# Nanobody mutations against a Big-1 domain-containing protein

The target was a Big-1 domain-containing protein from Caldilineaceae, possibly just one domain of it.

Target sequence: MVTIEVVGRDGRGITGADVQISWSNWTHSTGRTDRNGRVSWNVSGGAGTVYVEGSKVYDGSIWDTVRVHAG

Starting nanobody, numbered sequentially along the chain: QVQLVETGGGLVQAGGSLRLSCAASGNFLRIDRMGWYRQAPGKQRELVAAIKRDGSTHYADSVQGRFTISRDNAKNAVYLQMNSLTPEDTAVYFCNAFVYDYYGPPRYRLYWGQGTQVTVSS

Co-folded model of the target and the binder:
Amino acid sequence: MVTIEVVGRDGRGITGADVQISWSNWTHSTGRTDRNGRVSWNVSGGAGTVYVEGSKVYDGSIWDTVRVHAG
Amino acid sequence: QVQLVETGGGLVQAGGSLRLSCAASGNFLRIDRMGWYRQAPGKQRELVAAIKRDGSTHYADSVQGRFTISRDNAKNAVYLQMNSLTPEDTAVYFCNAFVYDYYGPPRYRLYWGQGTQVTVSS
């Protein structure tokens, strides 16, 4: 299971943010963050790129939980 | 703002062929990837084939060697040639595009078509 946590400048989770992961295996994961700023998928993880509200915010290994700042 | 329109679905006998087409409409866009997913009744949607702007392609194992994806950059279109069809290929086929949209603030967006039915009879 992979979780993305989206936080603002104050460290608080951002609710309702659109999150997309483009995985290196040509698949993708999409969803919106919950009231704690988190969204999860039942996937193994791996290399990928994270987009928040359409902006690239992370590129690299994605395992377990990755915390990103809203861009 | 971006619309994907699929065509080419229909009813075909096993062993036959179909060619699906999908065109993206809209202004101020760069399409980084287009592809096809399919969903049979009671099953999860699965990736069938995809092509990136650089021409690289990817196929699901179940269609490798039978299906061919191609694109026409001038028309922002993608095509799926489906040969040697079997009843197991019966599904709704969805066009998908990963787009860099620069109308207003630039952002990457994932767009889906409404789907086209492909039915393969034995």

All structures and binding changes here were computed rather than measured, with each outcome reflecting how a prediction model rated that variant's interface.

## The binder's CDR loops

Round 1 tried Y108Q in the binder's CDR3. The starting design, which served as the current lead, had no reliable placement on the target, so Tyr108 had no contacts to speak of. The variant scored below the start. Gln108 could not be placed reliably either, leaving no structural explanation for the cost of trading an aromatic ring for an amide.

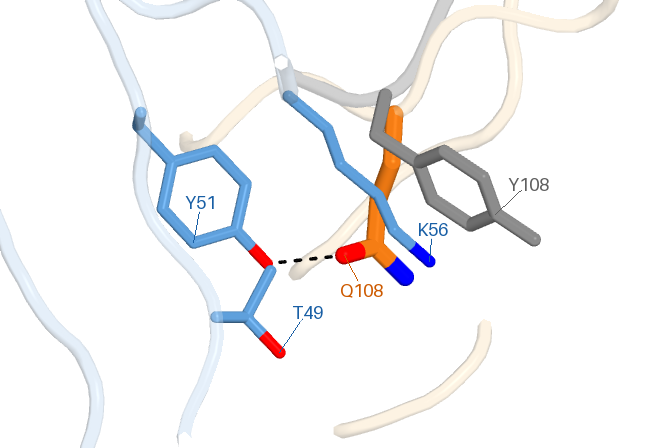
Y108Q near target Thr49, Tyr51 and Lys56, with the old binder laid onto the new pose, the old side chain in gray, the new one in orange and target residues in blue. Throughout, dashed lines are the polar contacts of just the one model drawn; only those that persist from model to model count as bonds in the text.

In round 2, F98L replaced another CDR3 aromatic whose partners were unknown. The modelled interface deteriorated, and the pose stayed uncertain. Leucine is hydrophobic but lacks the broad, flat face of phenylalanine, so shape may have mattered here.

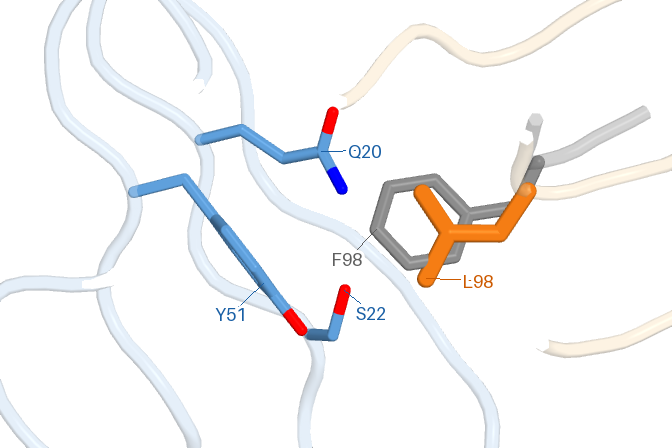
F98L with target Gln20, Ser22 and Tyr51.

Round 3 moved to CDR2 with S56A, removing the hydroxyl from a serine with no established contacts. The modelled interface was essentially unchanged. The binder still had no settled position, and Ser56 was retained.

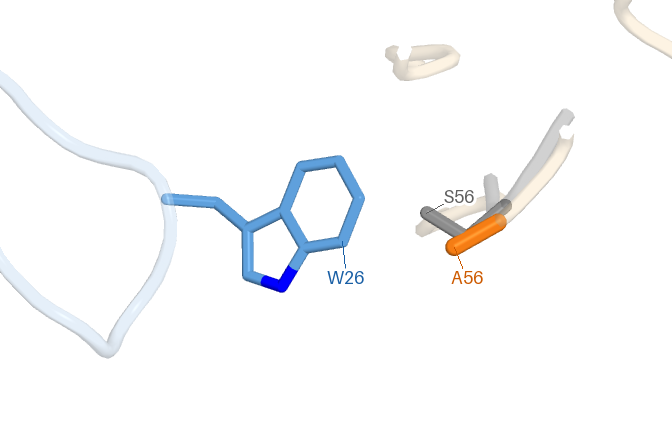
S56A beside target Trp26.

R109Y, in round 4, exchanged a positively charged CDR3 residue of unknown role for an aromatic one. It scored below the current lead. Without a trustworthy pose, there was no telling whether the lost charge or the new ring was responsible.

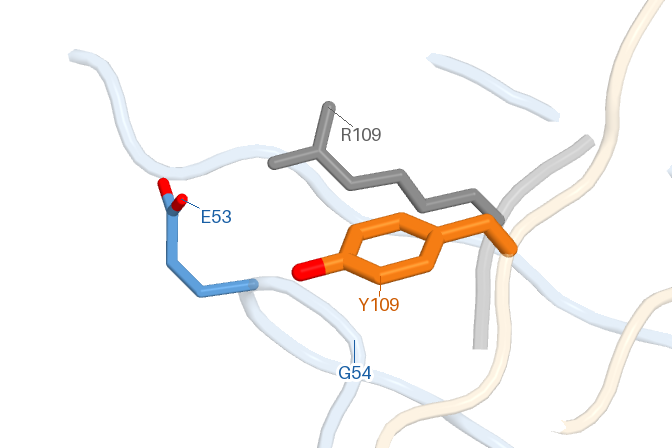
R109Y with target Glu53 and Gly54.

Round 5 made a similar exchange in CDR2, K52Y, where Lys52 likewise had no assignable partner. The modelled interface deteriorated. Tyrosine is bulkier and less flexible than lysine, but the placement was too doubtful to show whether that mattered.

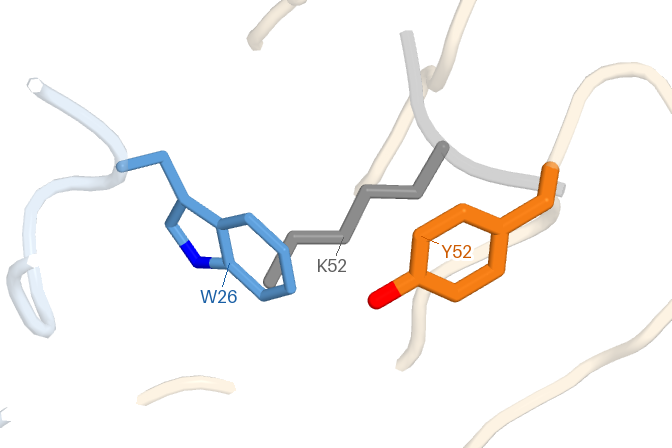
K52Y beside target Trp26.

Round 6 introduced two phenylalanines through R33F+A50F, at CDR1 and CDR2 positions with no dependable contacts. The pair scored below the current lead. The added hydrophobic surface did not settle the binder onto a site, and the effects of the two mutations could not be separated.

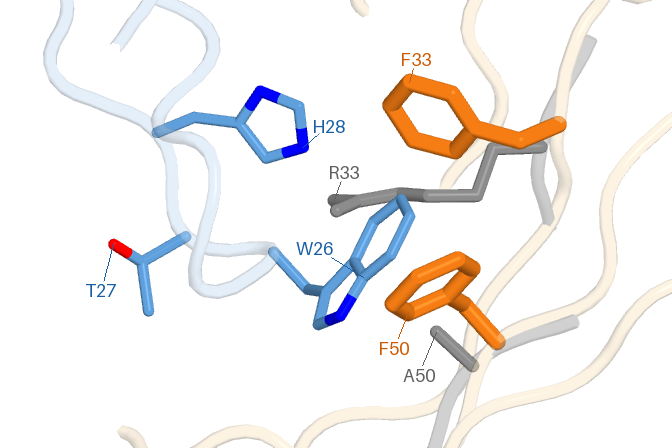
R33F+A50F with target Trp26, Thr27 and His28.

For round 7, N96Y+F98L added a ring at one CDR3 position and removed one nearby, with the original contacts again unknown. The modelled interface deteriorated, and no clear pose emerged. F98L had already been unfavorable alone, so the result showed only that Tyr96 did not rescue it.

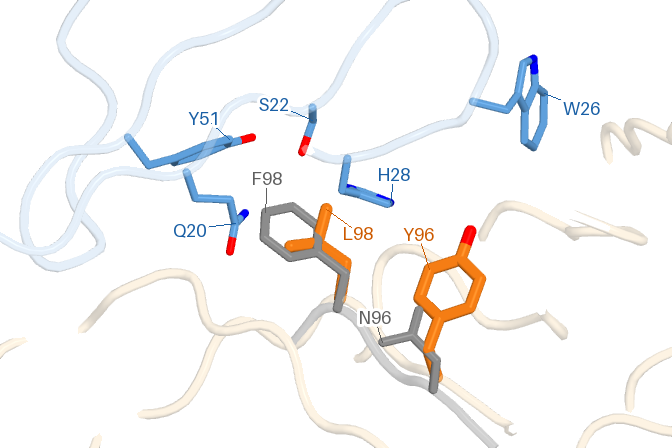
N96Y+F98L with target Gln20, Ser22, Trp26, His28 and Tyr51.

In round 8, S56F+T57V turned two small polar CDR2 residues, neither with a known partner, into hydrophobic ones. This variant scored below the current lead. Its placement remained ambiguous, so contacts offered no explanation.

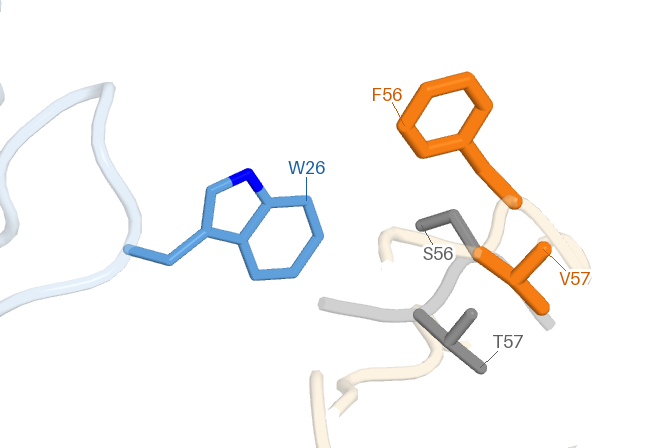
S56F+T57V beside target Trp26.

Round 9 reversed a CDR3 charge with R107D, at a position whose contacts were also unresolved. The modelled interface deteriorated. An acidic side chain may have suited this spot poorly, although there was no credible pose to confirm it. The starting design was still the current lead.

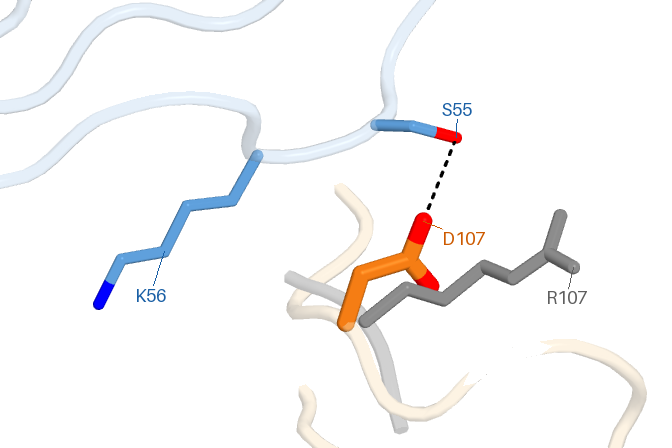
R107D near target Ser55 and Lys56, with the old binder laid onto the new pose.

## CDR3 positions 109 and 110, and CDR1 position 33

Round 10 tried L110I, shifting the branch point of a hydrophobic CDR3 side chain that had no defined contacts. The modelled interface improved, and this variant became the current lead.

The binder now had a credible pose, with Ile110 resting against Gln20 and His28 on the target's strands. Isoleucine branches close to the backbone and tends to favor an extended chain, which might have helped this particular version of CDR3 lie along a sheet.

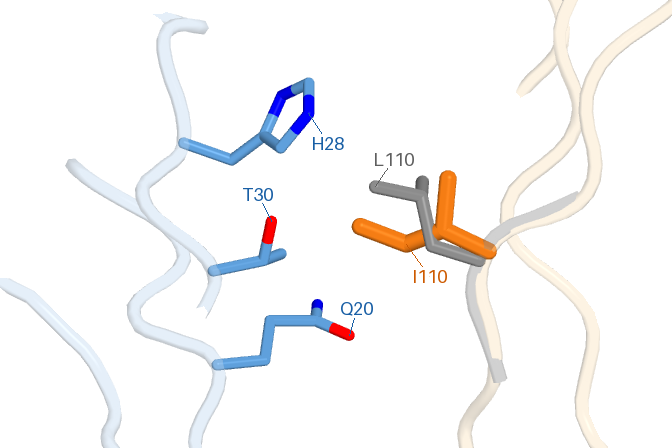
L110I with target Gln20, His28 and Thr30.

Round 11 combined R33Q+R109W. In the current lead, the binder's Arg33 lay against target Trp26 and hydrogen-bonded to its backbone, while Arg109 only grazed target Glu53. The double mutant scored above that design, and both mutations were carried forward.

Gln33 kept the hydrogen bond but gave up the packing. Trp109 spread across target Asp18, Gln20, Glu53 and Gly54, bridging a strand and a loop. Elsewhere, the binder's Leu47 gained contact with target Thr27, and its Phe98 with target Tyr51. Binder Tyr37 exchanged its packing and side-chain hydrogen bond with target His28 for a bond to that residue's backbone, and binder Tyr108 stopped packing against target Gln20.

The broad indole plausibly covered surface that arginine had left unused. However, the two mutations arrived together and also removed two positive charges, so neither could be credited alone.

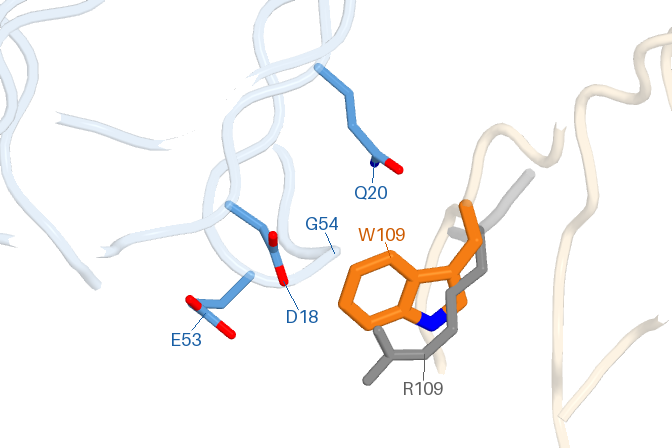
R109W with target Asp18, Gln20, Glu53 and Gly54.

In round 12, W109F shrank the ring system that lay across target Asp18, Gln20, Glu53 and Gly54. The modelled interface deteriorated, so Trp109 stayed.

Phe109 still met Glu53 and Gly54 in the target's loop but no longer reached Asp18 and Gln20 on its strand. This suggested that the reach of tryptophan's fused rings mattered more than aromatic character alone. Tyrosine, another single ring, had also failed to help here in round 4, albeit in a different background.

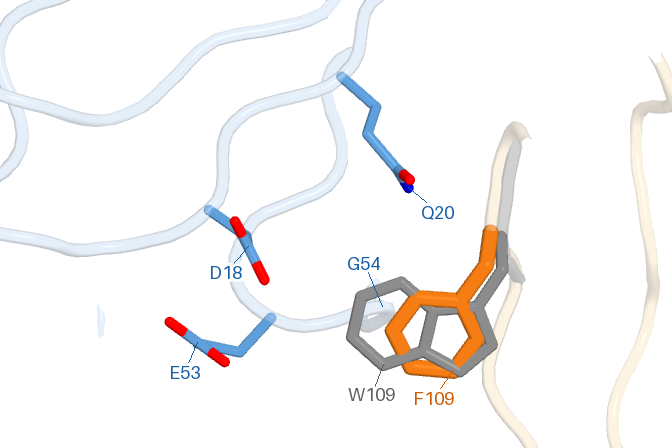
W109F with target Asp18, Gln20, Glu53 and Gly54.

## Side chains facing the target's Trp26 and Tyr51

Round 13 paired K52R+Y108N. The binder's Lys52 had rested against target Trp26. Its Tyr108 had packed against target Tyr51 while using its own backbone to hydrogen-bond with target Gln20 and with the backbone of target Gly54. The variant scored far below the current lead.

The binder could no longer be placed with confidence. Asparagine can in principle make the same backbone bonds as tyrosine, but the ring may have been needed to hold that stretch of CDR3 in position. Arg52 could also have contributed, since it was not tested alone.

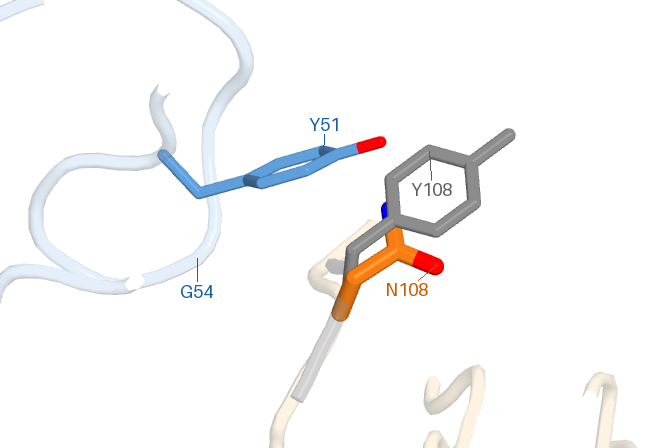
Y108N with target Tyr51 and Gly54.

Round 14 made the single mutation Y108D, replacing the ring that met target Tyr51 at the position whose backbone bonded to target Gln20 and Gly54. The modelled interface deteriorated sharply, and the pose again became unreliable.

A change at binder position 108 was therefore enough to unsettle the predicted complex. The negative charge might have added a penalty, but neutral glutamine and asparagine had also appeared in poorer variants. Loss of the aromatic ring was the simplest explanation consistent with all three.

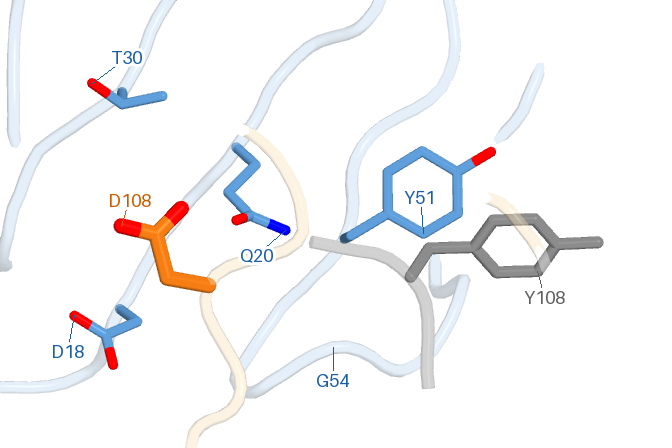
Y108D with target Asp18, Gln20, Thr30, Tyr51 and Gly54, with the variant laid onto the earlier design's pose.

S56R+F98L followed in round 15. Binder Ser56 had only brushed target Trp26, whereas binder Phe98 sat against target Ser22, His28 and Tyr51. This pair scored far below the current lead and was dropped.

No dependable pose remained. Phe98 had spanned several strand residues, two of them with rings of their own, and every variant carrying F98L had lost ground. That made the missing phenyl ring the likelier cause, though a penalty from the large, charged Arg56 could not be excluded.

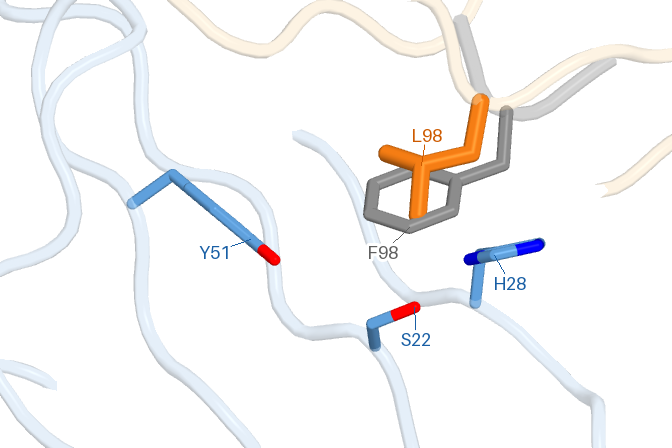
F98L with target Ser22, His28 and Tyr51.

## Beside the target's His28 and Thr30

Round 16 applied I110L, restoring the binder's original residue. Ile110 had been packing against target Gln20, His28 and Thr30, with a hydrogen bond from its backbone to Gln20. The modelled interface improved greatly, making this the current lead.

Leu110 kept the backbone bond and the contacts with target His28 and Thr30, but no longer packed against Gln20. The hydrogen bonds from binder Tyr37 to the target's His28 backbone and from binder Trp112 to target Thr30 also disappeared, as did the contact between binder Trp109 and target Glu53. These losses did not explain the gain.

Isoleucine had been preferred alongside Arg33 and Arg109, yet leucine was preferred alongside Gln33 and Trp109. Perhaps the neighboring tryptophan changed how CDR3 sat on the sheet. Whatever the cause, an accepted mutation proved worth retesting once its surroundings had changed.

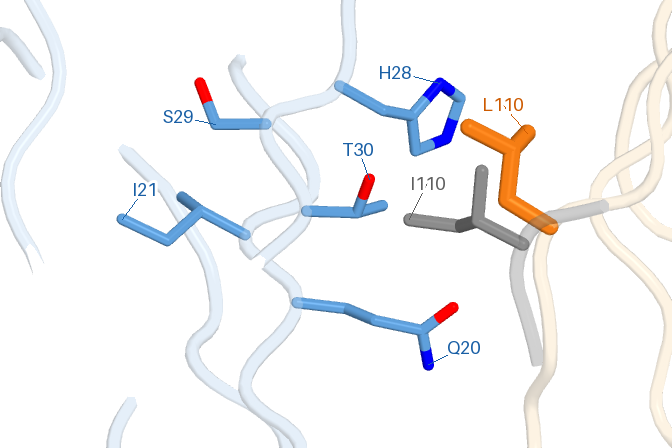
I110L with target Gln20, Ile21, His28, Ser29 and Thr30.

## CDR1 and the CDR3 edge of the interface

Round 17 tried L29F in CDR1, where Leu29 made no consistent contact with the target. The variant scored far below the current lead.

Phe29 made no consistent contact either, so direct interactions could not account for the drop. The larger ring may have disturbed the binder's own loop packing, and through it the residues presented to the target.

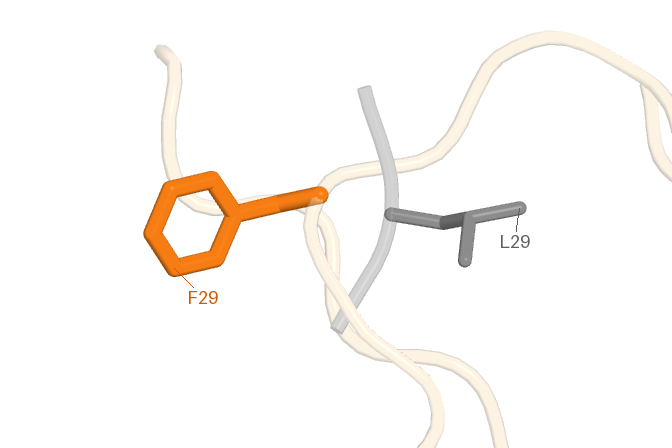
L29F, with no target residue close enough to be drawn.

In round 18, R107L removed the charge from a CDR3 residue that lay against target Gly54. The result was about level with the current lead, and Arg107 was kept.

Leu107 touched target Gly54 and Ser55, and binder Trp109 regained its contact with target Glu53, with no predicted benefit. The positive charge seemed dispensable here. Arginine and leucine both offer a stretch of hydrocarbon for packing, which the short, acidic aspartate of round 9 largely lacked.

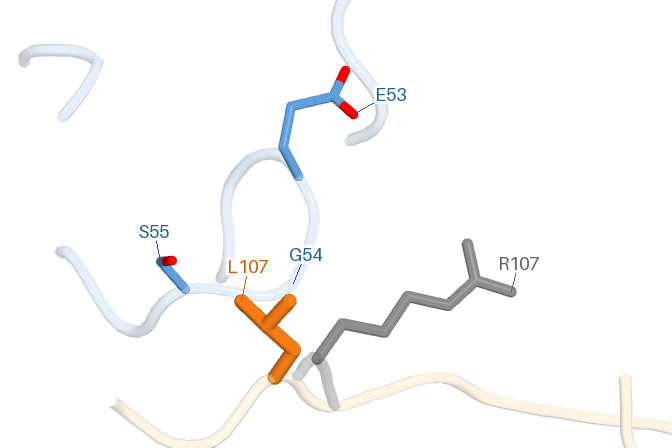
R107L with target Glu53, Gly54 and Ser55.

Round 19 combined L29F+P106D, at CDR1 and CDR3 positions that had no lasting contact with the target. The modelled interface deteriorated severely, and neither mutation was kept.

Phe29 still had no regular partner. Asp106 made glancing contact with target Gly54, Ser55 and Lys56, and binder Trp109 again reached target Glu53. L29F alone had caused a large drop and could have accounted for this one, so the separate effect of P106D remained unknown.

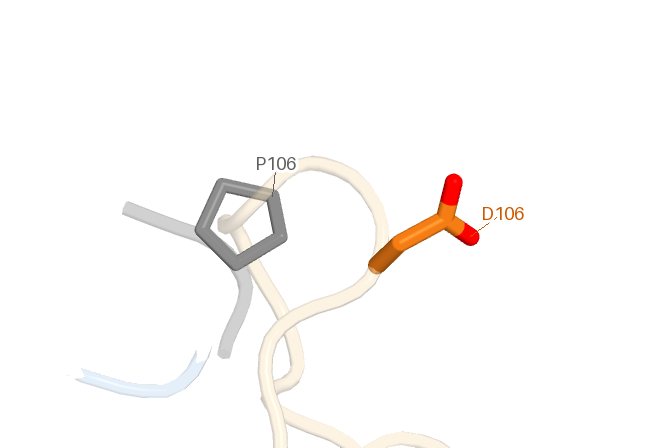
P106D, with the old binder laid onto the new pose and no target residue close enough to be drawn.

## The interface as a whole

The best design overall came from round 16. It scored far above the start and had a confidently predicted interface. Because position 110 had returned to leucine, it differed from the starting nanobody only by R33Q+R109W.

Final sequence: QVQLVETGGGLVQAGGSLRLSCAASGNFLRIDQMGWYRQAPGKQRELVAAIKRDGSTHYADSVQGRFTISRDNAKNAVYLQMNSLTPEDTAVYFCNAFVYDYYGPPRYWLYWGQGTQVTVSS

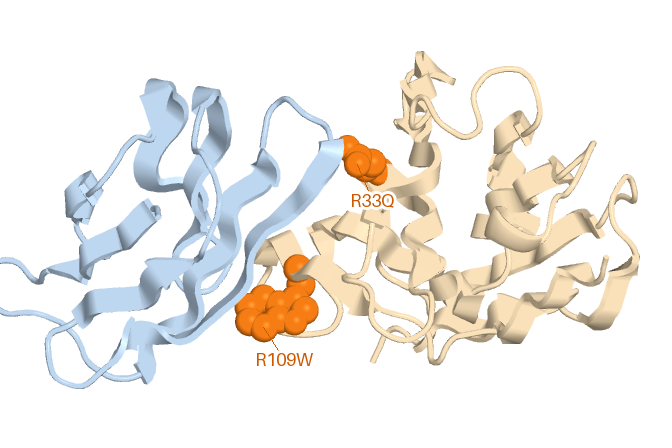
The whole final complex, with the target in pale blue, the binder in pale orange and the side chains changed by R33Q+R109W as orange spheres.

The predictions favored a binder that laid large aromatic CDR3 side chains across the target's strands and secured them with backbone hydrogen bonds. That meant phenylalanine at binder position 98 against target His28 and Tyr51, tyrosine at 108 against target Tyr51, and tryptophan at 109 to reach target Asp18 and Gln20. With Gln33 and Trp109 present, leucine was favored at 110, against target His28 and Thr30. The backbones of binder Tyr108 and Leu110 both bonded to target Gln20, and that of Tyr108 also to target Gly54.

A second modelled patch surrounded the target's Trp26. Binder Leu47, Ala50, Lys52 and His58 packed against it, while Gln33 supplied a polar side chain to bond with its backbone. Variants that added aromatic rings at binder positions 33, 50, 52 or 56 scored lower, although all were tested before a reliable pose existed.

The predictions argued against removing the rings at binder positions 98 and 108, shrinking Trp109 to a single ring, or replacing Leu29 with phenylalanine despite its lack of steady target contact. At the edge of the site, they accepted either arginine or leucine at position 107, but disfavored aspartate in the starting background.